Designing a minibinder against a Vibrio N-acetyltransferase

This site on a Vibrio N-acetyltransferase mixes exposed aromatic rings with acidic side chains and open loop backbone. A binder must cover the greasy parts while compensating polar groups for the water they lose. All structures here are models, and every verdict on binding comes from computation rather than experiment.

Target sequence: MDILSAQKEDLFAIYKLENTLFGEHAYPQFFFRQAFDCWGESLLVAKEGKQVAGYILLTTSTNAHQYWIMSLAVDIQHRGKGIARSLLENVIAPLKLGSSVKLTVDPKNQPALSLYLSLGFKTLEEEAHYFGDEESRLVMELVK

The starting binder, 75 residues long: MTEEAMIRLFPDPFEREQLRRLLRRMNPPQKEEFLREFERMSERDQRSIVENPDRFFRFLARFMRKFGLEDELFH

Each step alters the incumbent, the best design so far. Swapped residues belong to the binder, and the partners they touch belong to the target.

1. Q: What follows from glutamine in place of Asp12, glutamate in place of Asp54, and lysines in place of Arg62 and Arg65? Asp12 touches Thr62, Asp54 hydrogen-bonds to Tyr27, Thr104 and Tyr130, and the arginines bond to the backbone of Phe131 and Glu24, respectively.

A: Predicted affinity rises sharply, and all four swaps are kept. Gln12 bonds to the Thr60 backbone, while Glu54 trades Tyr27 for packing on Met70. Both lysines forgo the backbone bonds. Longer reach at 12 and 54 may help, but no swap is isolated.

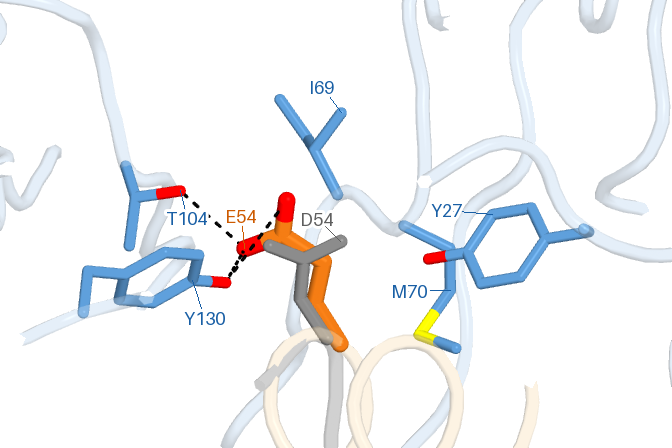
Glutamate in place of Asp54 near target Tyr27, Met70, Thr104 and Tyr130, with the old side chain gray, the new orange and the target blue. Dashes in these pictures mark polar contacts in a single prediction; the text counts only contacts that most of the models share.

2. Q: What about lysine in place of Glu51, isoleucine in place of Pro53, methionine in place of Phe57 and tryptophan in place of Phe74? Glu51 grazes Trp68, Pro53 rests on Trp68 and Met70, Phe57 on Tyr27, Phe31 and Met70, and Phe74 on Phe30.

A: The variant ranks lower. Those contacts persist and Ile53 adds Trp39, so contacts leave the loss unexplained.

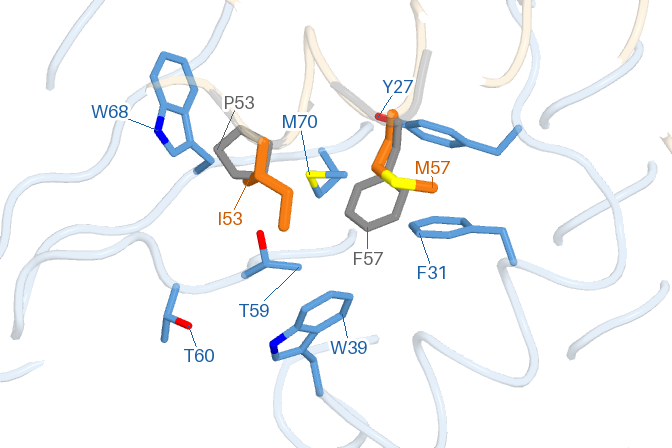
Isoleucine and methionine in place of Pro53 and Phe57, near target Tyr27, Trp39, Trp68 and Met70.

3. Q: How do isoleucines in place of Phe14 and Arg58, valine in place of Met64 and tyrosine in place of Lys65 fare? Phe14 covers Gln34, Cys38 and Trp39, Met64 covers Pro28 and Phe30, and Lys65 touches Glu24. Arg58 forms a salt bridge with Glu18, bonds to the His25 and Met70 backbone, and lies against aromatic rings.

A: Predicted binding is greatly reduced, and no reliable complex emerges. Isoleucine cannot supply arginine's charge or hydrogen bonds, one plausible cause among several.

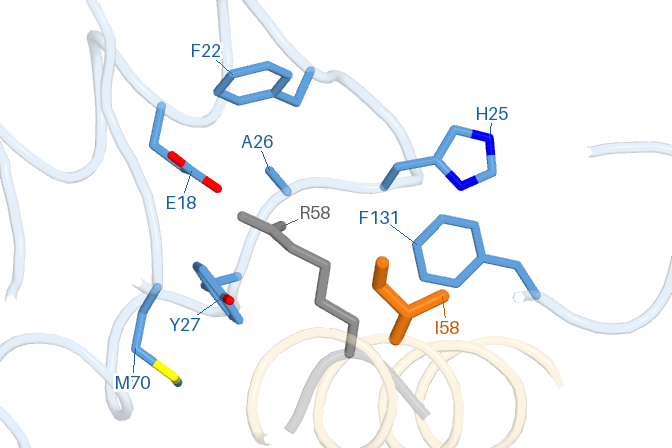
Isoleucine in place of Arg58, near target Glu18, His25, Tyr27 and Met70.

4. Q: What happens with leucine in place of Phe14, aspartate in place of Glu51, asparagine in place of Ala61 and arginine in place of Lys62? Apart from Phe14 on its Trp39 patch, these only brush the target, at Trp68, Ala26/Pro28 and Phe131 respectively.

A: Predicted affinity falls. Leu14 loses Gln34, Asn61 bonds to the Ala26 backbone, and binder Arg58 leaves Phe22. The lost packing may outweigh the new bond, though the culprit is uncertain.

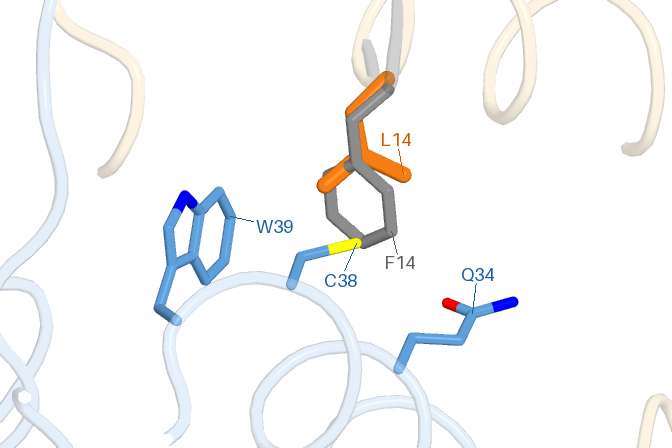
Leucine in place of Phe14, near target Gln34, Cys38 and Trp39.

5. Q: What comes of histidine in place of Phe14, again at the Trp39 patch, and valine in place of Asn52, which leans on Trp68?

A: This pair ranks lower. Val52 keeps Trp68, but His14 retains only Trp39. A smaller, more polar ring may cover the patch poorly, although valine could share the blame.

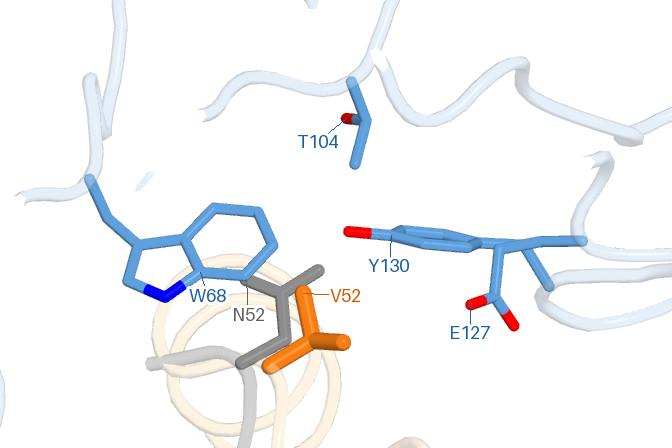
Valine in place of Asn52, near target Trp68, Thr104, Glu127 and Tyr130.

6. Q: What about phenylalanine in place of Glu51, histidine in place of Glu54, asparagine in place of Arg58 and glutamine in place of Lys65? The outer two touch Trp68 and Glu24, Glu54 bonds to Thr104 and Tyr130, and Arg58 pairs with Glu18.

A: The design ranks far lower, with no trustworthy placement on the target. Asparagine is polar but short and neutral, so it probably cannot sustain arginine's network; changing Glu54 may compound the damage.

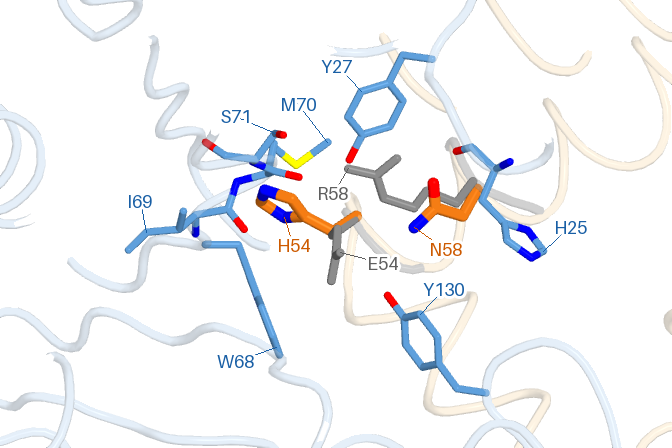
Asparagine and histidine in place of Arg58 and Glu54, laid onto the earlier design's pose near target Tyr27, Met70 and Tyr130.

7. Q: What does aspartate in place of Asn52, against Trp68, do alone?

A: Predicted binding is essentially unchanged, and the incumbent stays. Asp52 keeps Trp68 but sits near the like-charged Glu127. Hydrogen bonds lost and gained elsewhere may roughly cancel.

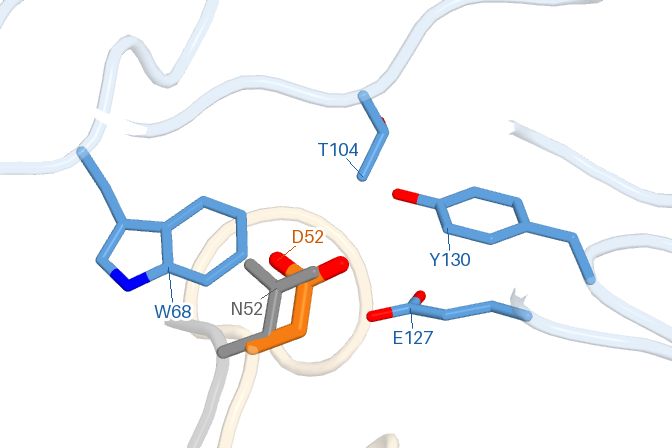
Aspartate in place of Asn52, near target Trp68 and Glu127.

8. Q: How do phenylalanine in place of Arg55 and tyrosine in place of Lys65 compare? Arg55 pairs with Glu127, bonds to the His129 backbone and lies on Tyr130; Lys65 touches Glu24.

A: Predicted affinity falls. Tyr65 adds packing and bonds to the Ala26 and Tyr27 backbone, while Phe55 packs but makes no polar links. Losing those links may cost more than the added contact returns.

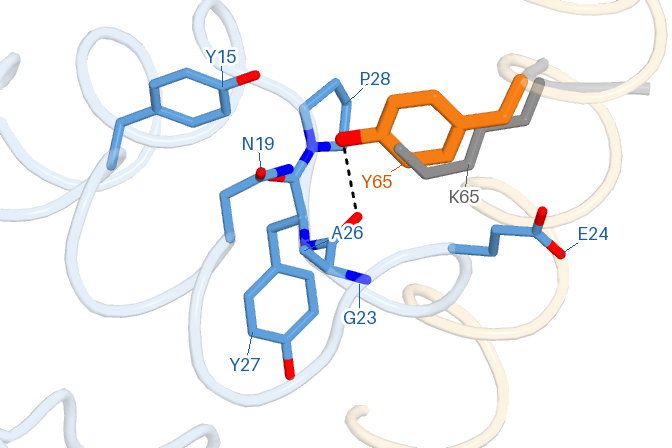
Tyrosine in place of Lys65, near target Glu24, Ala26, Tyr27 and Pro28.

9. Q: What follows from phenylalanine in place of Gln12, aspartate in place of Ser48, histidine in place of Arg55 and tryptophan in place of Leu73? Gln12 bonds to the Thr60 backbone, Ser48 and Arg55 both engage Glu127, and Leu73 skims Phe30.

A: Predicted binding is much reduced. The new rings all pack, but the old polar links vanish, and Asp48 faces Glu127. Removing a positive partner while adding a negative neighbour likely makes that acid costly to cover.

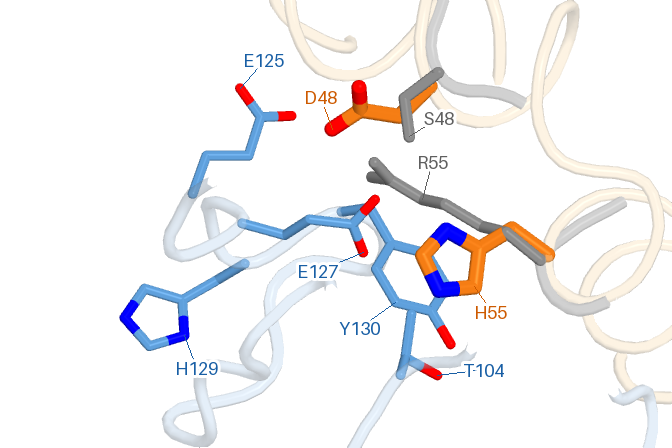
Histidine and aspartate in place of Arg55 and Ser48, near target Glu127, His129 and Tyr130.

10. Q: Does aspartate in place of Glu70, which barely reaches Pro28 and Phe30, matter?

A: The ranking hardly moves, so glutamate stays. Asp70 has the same charge and is just as peripheral.

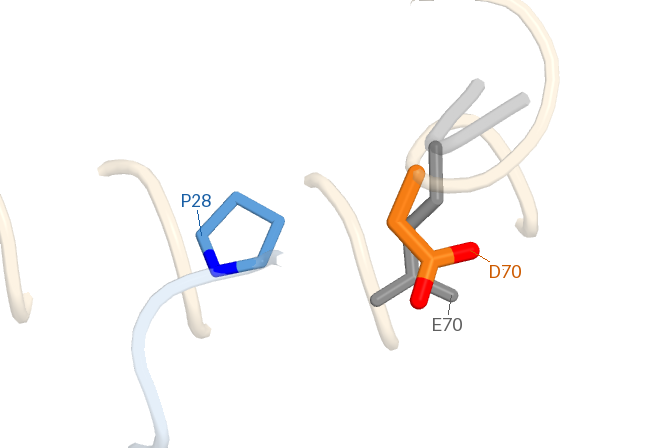
Aspartate in place of Glu70, near target Pro28.

11. Q: What about isoleucine in place of Arg55, leucine in place of Arg58, valine in place of Ala61 and tyrosine in place of Met64? The arginines pair with Glu127 and Glu18, Ala61 grazes Ala26 and Pro28, and Met64 covers Pro28 and Phe30.

A: Predicted affinity falls steeply, and the model finds no convincing arrangement. Hydrocarbon side chains probably leave both acids and the nearby backbone unsatisfied.

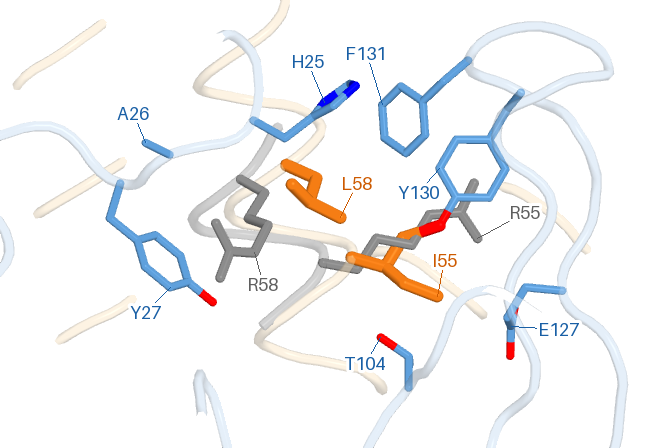
Leucine and isoleucine in place of Arg58 and Arg55, near target Tyr27, Glu127 and Tyr130.

12. Q: What comes of asparagine in place of Gln18, which bonds to Gln34, and glutamine in place of Met64, which covers Pro28 and Phe30?

A: The pair ranks higher and becomes the incumbent. Asn18 only skims Phe30 and Gln34, Gln64 keeps just Pro28, and binder Arg44 gains a bond to the Glu126 backbone. The swapped residues' thinner contacts do not explain the gain.

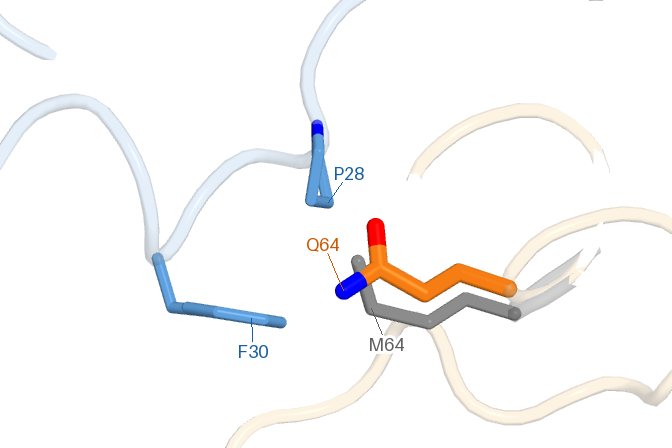
Glutamine in place of Met64, near target Pro28 and Phe30.

13. Q: What does methionine in place of Phe57, against Tyr27, Phe31 and Met70, do by itself?

A: Predicted binding is improved, and the swap is carried forward. Met57 keeps the same partners, while binder Phe14 reaches Phe31 and binder Glu17 engages Phe30 and Gln34. A flexible chain may let the neighbouring helix settle. The loss in step 2 thus probably arose from the accompanying swaps.

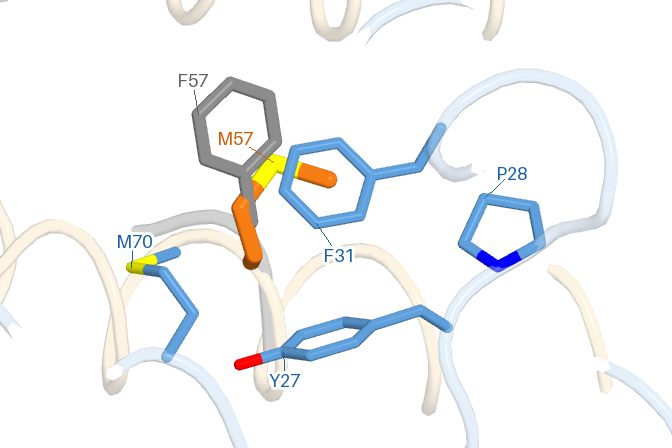
Methionine in place of Phe57, near target Tyr27, Phe31 and Met70.

14. Q: How do leucine in place of Arg55 and phenylalanine in place of Leu73 fare? Arg55 now touches Tyr130 and bonds to the His129 backbone, without its salt bridge; Leu73 brushes Gln29.

A: They rank lower. Phe73 remains marginal, and Leu55 keeps Tyr130 but cannot make the backbone bond, the likely cost.

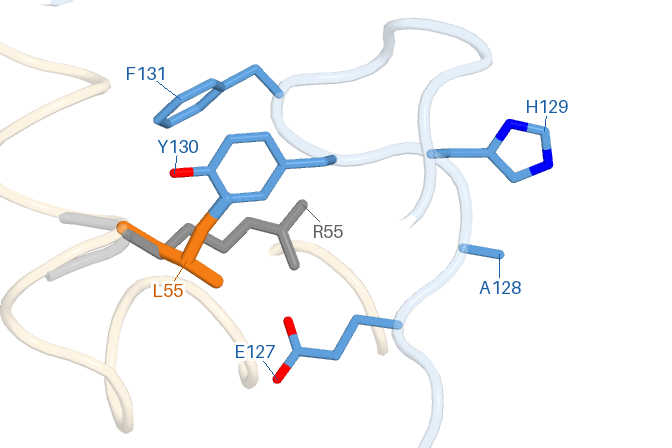
Leucine in place of Arg55, near target Glu127, His129 and Tyr130.

15. Q: And phenylalanine in place of Leu73 alone, at the fringe by Gln29?

A: Predicted affinity holds about level, and the swap is set aside. The ring scarcely meets Gln29, which points to Leu55 as the problem in step 14.

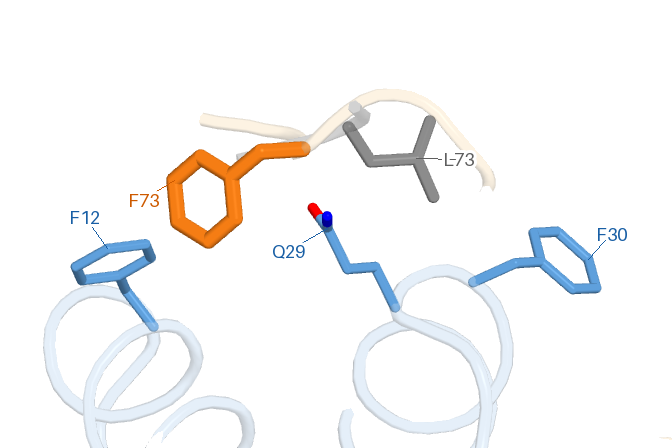
Phenylalanine in place of Leu73, near target Gln29 and Phe30.

16. Q: What about leucine in place of Phe14, now on Phe31, Gln34 and Trp39, with tyrosine in place of Glu51, which grazes Trp68?

A: The variant ranks about the same and is not kept. Leu14 loses Phe31 but holds Gln34 and Trp39, while Tyr51 stays marginal. A ring at 14 seems dispensable in this setting.

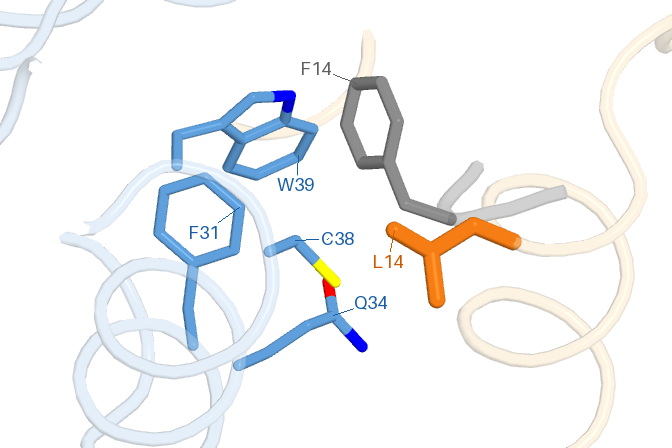
Leucine in place of Phe14, near target Phe31, Gln34 and Trp39.

17. Q: What does histidine in place of Arg44, which bonds to the Glu126 backbone, do?

A: Predicted binding is practically unchanged, so arginine remains. His44 bonds to and packs against Glu127, apparently an even exchange.

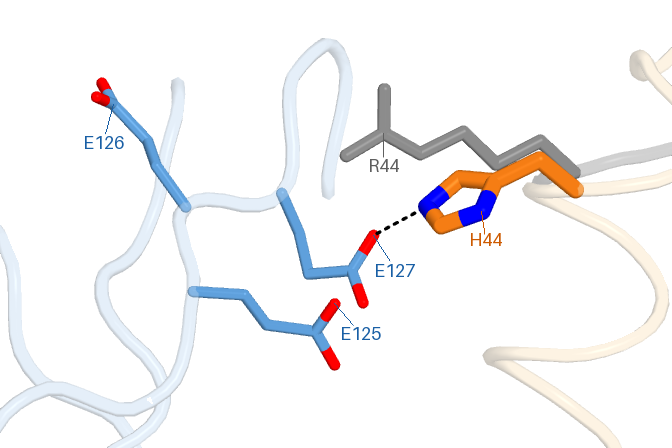
Histidine in place of Arg44, near target Glu125, Glu126 and Glu127.

The best design comes from step 13 and carries the swaps of steps 1, 12 and 13. It ranks far higher than the start, with a confidently predicted interface.

Final sequence: MTEEAMIRLFPQPFERENLRRLLRRMNPPQKEEFLREFERMSERDQRSIVENPERFMRFLAKFQKKFGLEDELFH

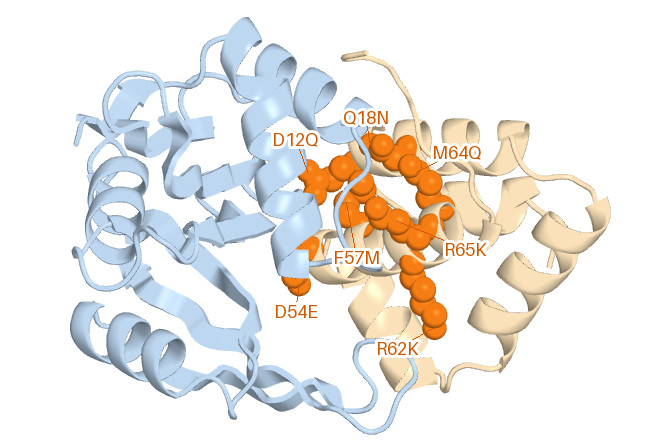
The final complex, with the target pale blue, the binder pale orange and side chains that differ from the start as orange spheres.

The predictions favor long, positive hydrogen-bond donors at the centre. Binder Arg58 joins target Glu18 and nearby backbone, and every variant lacking it loses a reliable complex, though always alongside other swaps. Binder Arg55, against target His129 and Tyr130, has more direct support. Between them, binder Glu54 suits the hydroxyls of target Thr104 and Tyr130.

For packing, the models prefer methionine to phenylalanine at binder 57, against target Tyr27, Phe31 and Met70. They also favor a sizeable hydrophobic side chain at 14, over target Trp39, and retain Pro53 by target Trp68. Binder positions 44, 52, 70 and 73 tolerate the single swaps tried. The predictions argue against stripping either central arginine, adding an acid at 48 beside target Glu127, or pursuing extra packing at the expense of polar partners.